The site on this archaeal ArnR1-like winged helix-turn-helix domain-containing protein posed a mixed chemical problem. A small hydrophobic patch lay beside an acidic loop, with lysines and arginines on the flanking helices, so an antibody Fv had to meet nonpolar surface and both signs of charge at once.

Target sequence: MDEGFILANKFRRVIFDELVSGETDIKRIWKKNRMIPRVAQRIIDEFISGGIVEKKGNTYVFTEEGKKLVETIGK

Starting Fv: VH: QVQLVQSGAEVKKPGASVKVSCKAFGYTFTGHVIHWVRQAPGQGLEWVGWINPDIDVTNYAQKFQGRVTMTRDTSISTAYMELSRLRSDDTAVYYCARQGQYGGPLGIWGQGTMVTVSS VL: DIQMTQSPSSVSASVGDRVTIACRASESVSDSVNWYQQRPGKAPQLLIYAASTLQSGVPSRFSGSGSGTDFTLTINSLQPEDFATYYCQQDYKAPPTFGGGTKLEIK

Co-folded model of the target and the binder:
């Protein structure tokens, strides 16, 4: 998964930036950002299948590959 | 016991820099964002910035941009805030505070570090 | 930046009183408002998050309400240990911002 996939969609950007800021609960993220729950869940599932996010219990965190992408996008 | 322990009080002259440390105990340091919040004597709380220690990403309040640097050393579970080109209105207690595991509120606070800037 | 306006700036009350503190956001913050208590000479402590959820260990005499722009903290049956300064804070949008505080003093 590359930066272009994330930057091309505003909802992907929103969820990505929330994770960078330490928001790890998808319910909190979609409620805060007034997102449709199914849309938010689809995006997080895309990040998981793309190998940049993993689920740890009730939280979603960056993988090592995801952390590299954060450095690329954040610069 | 989850705890944040900060370095001791500092007295500085205008133009100097200060580096405050915040050591974490009792939890996985990289699992939570650390915020820095200051409070001038008799005043309210003012947000300075945050660091996500897992990914080494920071976000600073506009008024501190260019003067503040937030860092961490994950090997000793410690966050740092450095403020440069100090002036008298930087005199405040500086707190570190831990963001919740799921995000959001600041549930754990350090004891505060008094930084006094005087000629 | 989202401004948080607290009122009143101070209130004088007696043990056993009911006290209500207001906080208004300059734009909608959904339910992303937290309340902190700060006793003299101490660090702030989280009381309420997500507008209305009590932090673990916080007495049930504290309650929070609101959504959007208007939020309240209510203390039922004020106790001696509740004399402190109270801050609201939004964590909806960076930068997170605090209200100016409400000092609760013994009458």

All structures and outcomes here were predicted by models, and none was tested experimentally. Numbering is sequential along each chain and follows no antibody scheme. Binder residues are marked VH or VL, and unmarked residues belong to the target.

## Variant 1

VH p.Ile55Leu/p.Gln99Gly replaced a CDR-H2 isoleucine resting on Val20, Phe62 and Lys67, and a CDR-H3 glutamine hydrogen-bonded to the Ser21 backbone. The variant was predicted to bind far less strongly than the starting design. It could not be placed reliably on the target. Losing the glutamine's bond was a plausible cause, although the substitutions were not separated.

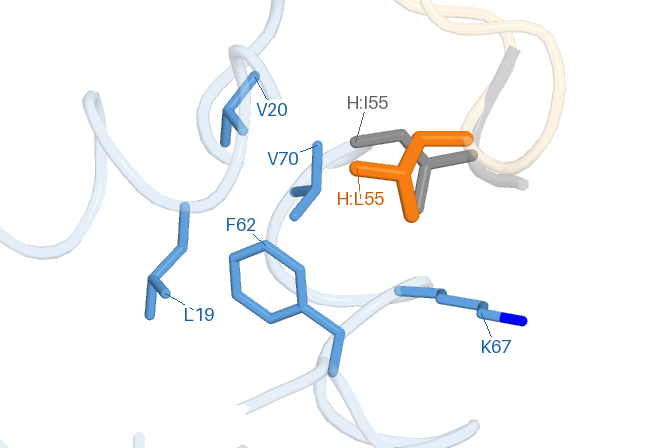
VH p.Ile55Leu is shown with the old side chain gray, the new one orange and target residues, including Val20, Phe62 and Lys67, blue. Dashes in these pictures mark polar contacts in a single prediction; only those that persist from model to model count as bonds in the text.

## Variant 2

VH p.Gly103Gln added a side chain where CDR-H3 grazed Gly22, Glu23 and Arg28. The result was a large predicted affinity loss against the starting design. No dependable binding mode emerged, perhaps because this turn needed glycine's small size or backbone freedom.

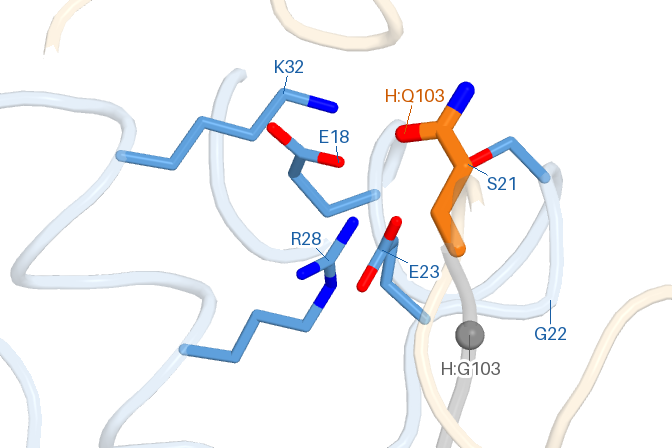
VH p.Gly103Gln is overlaid on the earlier pose near Gly22, Glu23 and Arg28.

## Variant 3

VH p.Ile55Leu/p.Gln101Lys changed the isoleucine on the hydrophobic patch and a CDR-H3 glutamine that lay against Thr59 and bonded to Thr24 through its backbone. The model flagged the pair as probably tighter than the starting design, and both were carried forward.

The leucine kept the same partners, and the lysine kept the Thr24 bond. VH Gly103 gained a backbone bond with Gly22, while the links from VL Ser28 to Arg34 and VL Asp91 to Arg28 disappeared. Neither substitution could take sole credit, but the tolerance of leucine pointed to VH p.Gln99Gly as the liability in variant 1.

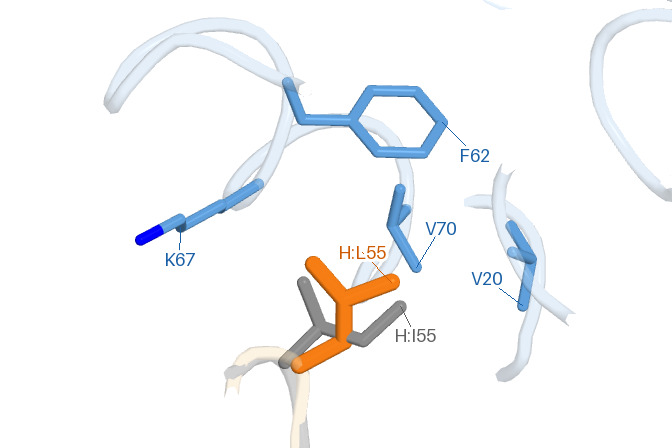
VH p.Ile55Leu is shown among Val20, Phe62, Lys67 and Val70.

## Variant 4

VH p.Tyr102Gln/VL p.Ser30Thr replaced a CDR-H3 tyrosine that contacted Asp25, Asn58 and Thr59 and shared a backbone hydrogen bond with Thr24. The CDR-L1 serine had only brushed Lys31. Modelled binding was likely looser than in the best design so far.

The glutamine made only glancing contacts, the threonine made no steady ones, and VH Gly103 and VH Gly104 lost their bonds to Gly22 and Glu23. This suggested that the whole loop tip had become less well seated.

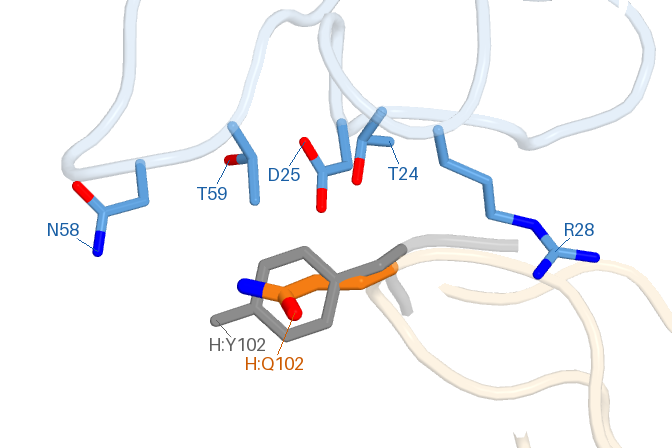
VH p.Tyr102Gln is shown beside Thr24, Asp25, Asn58 and Thr59.

## Variant 5

VH p.Asp54Phe exchanged a CDR-H2 aspartate, salt-bridged to Lys67, for an aromatic residue. Computed affinity improved over the best design so far, and the substitution was kept.

The ring lay against Phe62, Glu64 and Lys67, and the residue's backbone hydrogen-bonded to Lys67. The bridge from VL Asp91 to Arg28 returned, although VH Gly103 lost its Gly22 bond and framework VH Arg72 came near the like-charged Lys67. Covering nonpolar surface, including the lysine's aliphatic stem, probably repaid more than an ion pair that had to compete with water.

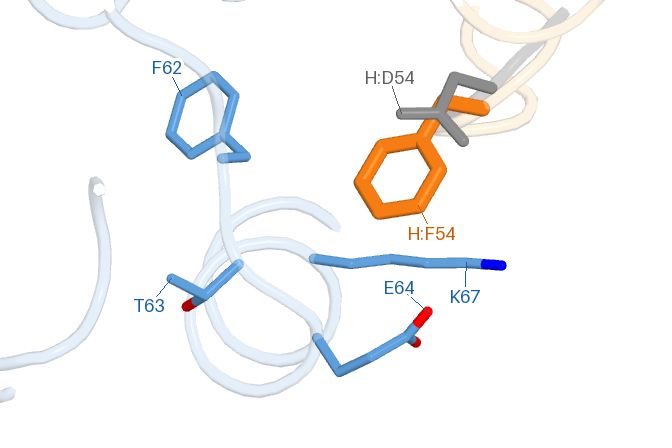
VH p.Asp54Phe is shown with Phe62, Thr63, Glu64 and Lys67.

## Variant 6

VH p.Val33His/p.Gly100Asn enlarged a CDR-H1 valine that skimmed Ser21 and Gly22 and a CDR-H3 glycine that skimmed Gly22. In the model, it seemed to bind far less strongly than the best design so far.

The Fv took a different pose, with the histidine bonded to the Lys75 backbone and the asparagine lacking a stable partner. One or both side chains may have been too large for the original approach.

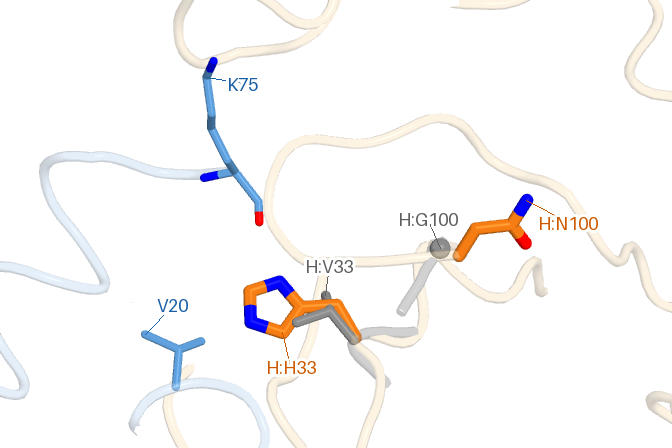
VH p.Val33His/p.Gly100Asn is shown with Val20 and Lys75, with the old binder superposed on the new pose.

## Variant 7

VH p.Tyr102Gln/VL p.Tyr92Glu replaced the CDR-H3 tyrosine at Thr24, Asp25, Asn58 and Thr59, and a CDR-L3 tyrosine that leaned on Lys32 and bonded to its backbone. The pair gave a predicted affinity loss against the best design so far.

The glutamate still touched Lys32 but formed no salt bridge, so the complementary charge apparently bought little. The glutamine again sat loosely, and VH Gly104 again lost its Glu23 bond.

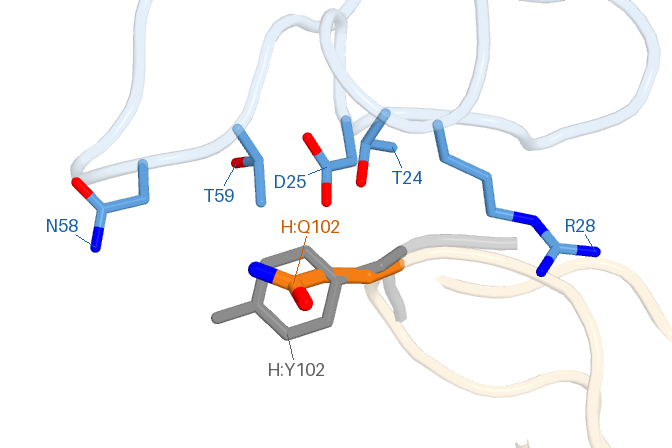
VH p.Tyr102Gln is shown near Thr24, Asp25, Arg28 and Asn58.

## Variant 8

VH p.Phe54Ile/p.Gly103Ser altered the ring on Phe62, Glu64 and Lys67 and the glycine beside Gly22, Glu23 and Arg28. The prediction flagged it as probably much looser than the best design so far. The complex was too uncertain for contacts to be assigned. The result echoed variant 2 at the glycine, but trading a flat ring for a branched side chain could also have contributed.

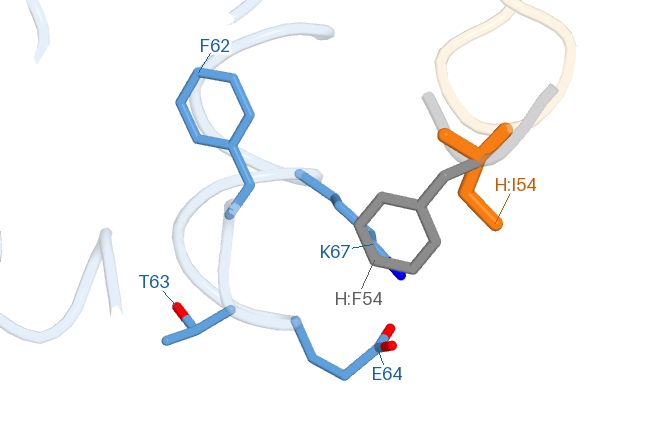
VH p.Phe54Ile is shown with Phe62, Glu64 and Lys67.

## Variant 9

VH p.Gln99Gly/p.Gly104Ser changed the glutamine bonded to the Ser21 backbone and the glycine whose own backbone bonded to Glu23. Binding was expected to be far looser than in the best design so far.

Neither new residue held a lasting contact, and VH Tyr102 lost its Thr24 bond and its packing against Asn58 and Thr59. Changing both flanks of the CDR-H3 tip apparently dislodged the segment between them.

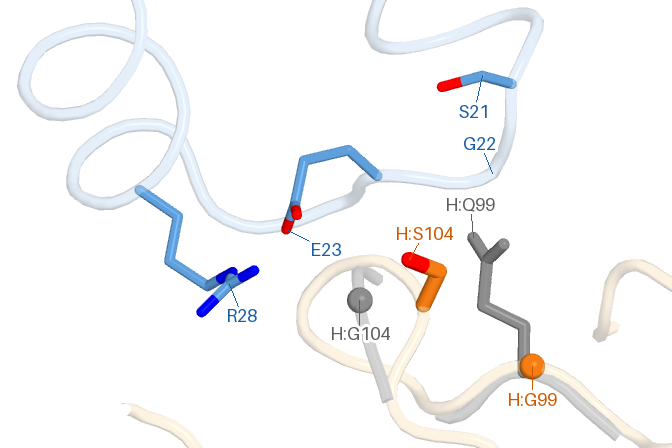
VH p.Gln99Gly/p.Gly104Ser is shown near Ser21, Gly22, Glu23 and Arg28.

## Variant 10

VH p.Phe54Asp/p.Lys101Gln restored two starting residues, removing the ring on Phe62, Glu64 and Lys67 and the lysine at Thr24 and Thr59. Computed affinity declined steeply from the best design so far.

The Lys67 salt bridge returned, the like-charge approach by VH Arg72 vanished, and the Thr24 bond remained. As in variant 5, aromatic packing appeared to outweigh favorable charge pairing, though the glutamine may have shared the cost.

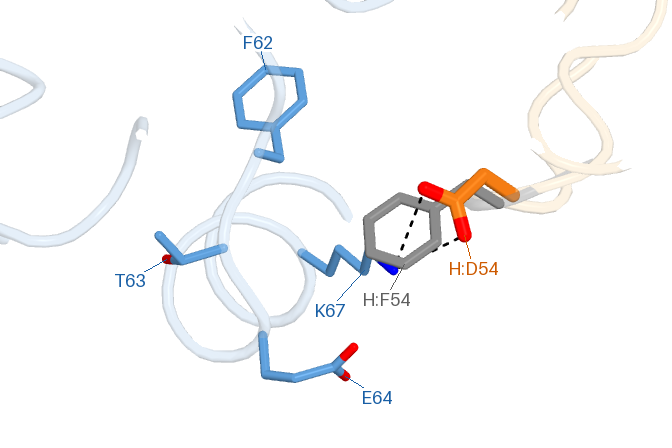
VH p.Phe54Asp is shown beside Phe62, Glu64 and Lys67.

## Variant 11

VL p.Ser52Asp/p.Ala94Thr changed residues in CDR-L2 and CDR-L3 that had no persistent target contact. The variant was predicted to bind more strongly than the best design so far, and both substitutions were retained. Neither new residue engaged the target, so the contacts did not explain the gain.

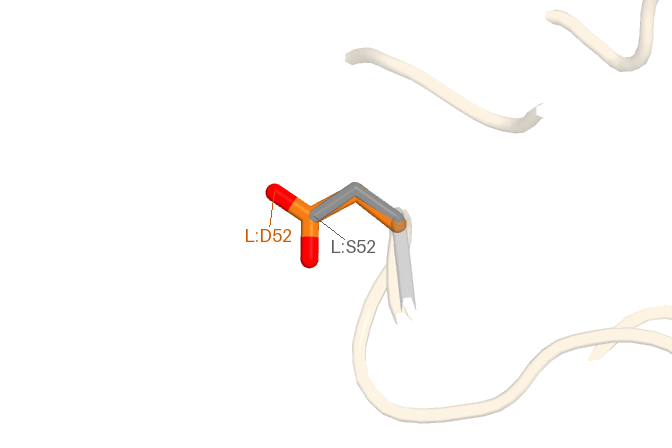
VL p.Ser52Asp is shown with no target residue close enough to draw.

## Variant 12

VH p.Gly104His put a ring on the glycine whose backbone bonded to Glu23. This brought a large predicted affinity loss against the best design so far.

The histidine only grazed Ser21, Glu23 and Lys32, and VH Tyr102 lost its Thr24 bond. A new bond from VL Ser32 to Arg28 did not compensate. This isolated change suggested that the loop needed glycine's compactness or flexibility here.

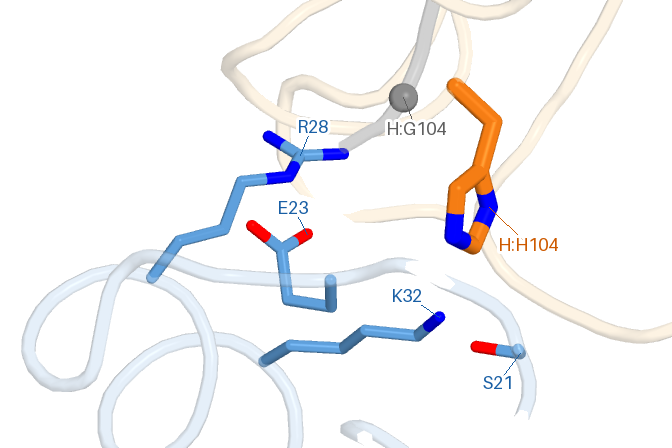
VH p.Gly104His is shown among Ser21, Glu23, Arg28 and Lys32.

## Variant 13

VH p.Phe54Asp/p.Gly104His replaced the ring covering Phe62, Thr63, Glu64 and Lys67, along with the glycine bonded to Glu23. The model marked it as probably far looser than the best design so far.

The aspartate contacted only Lys67, forming a salt bridge, while the histidine brushed Arg28 and VH Tyr102 again lost its Thr24 bond. Both residues had been disfavored in single comparisons, so both likely contributed.

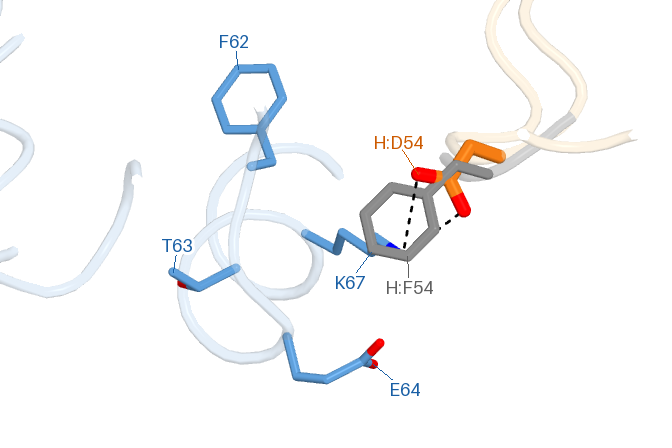
VH p.Phe54Asp is shown against Phe62, Thr63, Glu64 and Lys67.

## Variant 14

VH p.Lys101Gln/p.Tyr102Gln changed two neighbors whose backbones bonded to Thr24, with the tyrosine also resting on Asp25, Asn58 and Thr59. Modelled binding was likely weaker than in the best design so far.

VH Gln101 kept its Thr24 bond and touched Thr59, but VH Gln102 made only faint contacts. VH p.Tyr102Gln was the common element in three declines and thus the likely cause, although it was never tried alone.

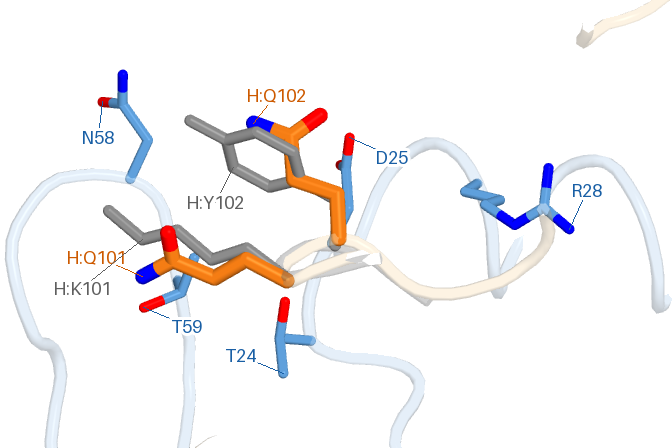
VH p.Lys101Gln/p.Tyr102Gln is shown with Thr24, Asp25, Asn58 and Thr59.

## Variant 15

VH p.Tyr102Ser/p.Pro105Phe replaced the same tyrosine at Thr24, Asp25, Asn58 and Thr59, plus a CDR-H3 proline with no steady target partner. Predicted affinity improved over the best design so far, and both substitutions were carried forward.

The serine hydrogen-bonded to Asp25, VH Lys101 took over the backbone pairing with Thr24, and the Glu23 bond moved from VH Gly104 to VH Gly103. VL Asp31 also gained a salt bridge to Arg28. A short hydroxyl side chain may have let the loop reseat as glutamine could not. The phenylalanine stayed off the target, but removing proline could equally have reshaped the loop.

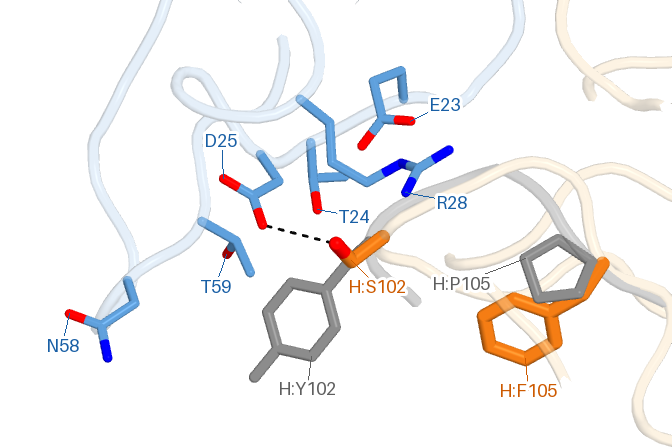
VH p.Tyr102Ser/p.Pro105Phe is shown near Glu23, Thr24, Asp25 and Arg28.

## Variant 16

VH p.Leu55Ala/p.Val57Ile shortened the leucine on Val20, Phe62, Lys67 and Val70 and enlarged a CDR-H2 valine on Val20. In the model, it seemed to bind far less strongly than the best design so far.

The alanine retained only Val70, and VH Phe54 lost its Thr63 and Glu64 contacts and its Lys67 hydrogen bond. The isoleucine extended to Val70 and Gly74, but added packing at the edge apparently could not replace bulk at the center.

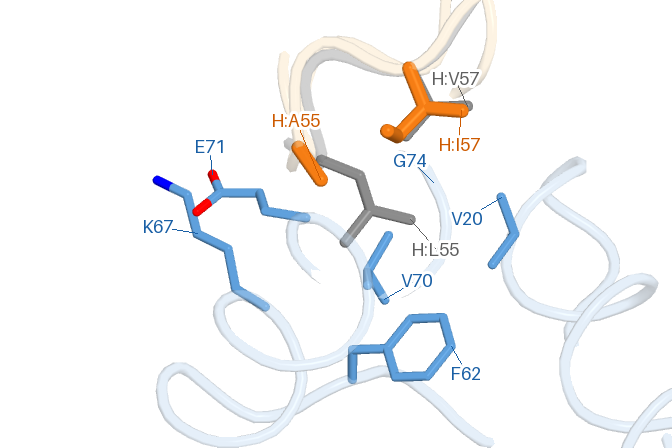
VH p.Leu55Ala/p.Val57Ile is shown with Val20, Phe62, Lys67, Val70 and Gly74.

## The resulting design and the site's preferences

Variant 15 was the best overall, with predicted binding far stronger than at the start. It carried VH p.Asp54Phe/p.Ile55Leu/p.Gln101Lys/p.Tyr102Ser/p.Pro105Phe and VL p.Ser52Asp/p.Ala94Thr, and its interface was modelled with confidence.

Final Fv: VH: QVQLVQSGAEVKKPGASVKVSCKAFGYTFTGHVIHWVRQAPGQGLEWVGWINPFLDVTNYAQKFQGRVTMTRDTSISTAYMELSRLRSDDTAVYYCARQGKSGGFLGIWGQGTMVTVSS VL: DIQMTQSPSSVSASVGDRVTIACRASESVSDSVNWYQQRPGKAPQLLIYAADTLQSGVPSRFSGSGSGTDFTLTINSLQPEDFATYYCQQDYKTPPTFGGGTKLEIK

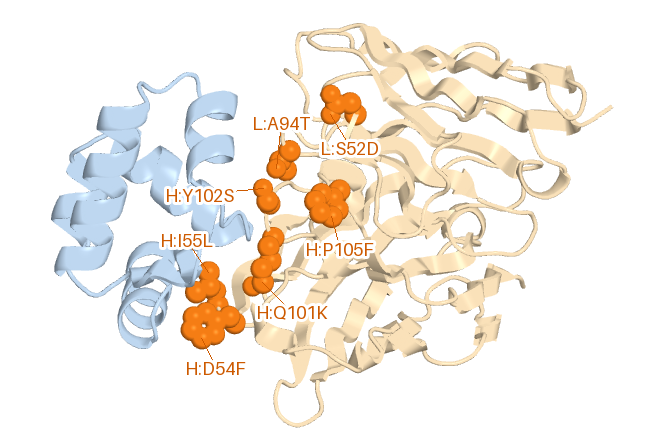
The final complex is shown with the target pale blue, the binder pale orange and the side chains that differ from the start as orange spheres.

The predictions favored a hydrophobic CDR-H2 over Val20, Phe62, Lys67 and Val70, with an aromatic ring at VH 54 and a large aliphatic side chain at VH 55. VH Trp50 and VH Val57 added packing on Val20, and VH Asn52 bonded to its backbone.

From Ser21 to Asp25, they favored a close-fitting, hydrogen-bonded CDR-H3, with glutamine at VH 99, backbone bonding from VH Lys101, VH Ser102 together with VH Phe105, and glycines at VH 103 and 104. On the basic helix, VL Asp31 bridged to Arg28 and Lys31, VL Asp91 and VL Ser32 also held Arg28, and VL Tyr92 covered Lys32.

The predictions argued against aspartate at VH 54, despite its salt bridge, and against adding side chains at VH 103 or 104. On the less direct evidence of paired substitutions, they also disfavored glutamine at VH 102, truncating VH 55 or VH 99, and enlarging VH 33 and VH 100 together.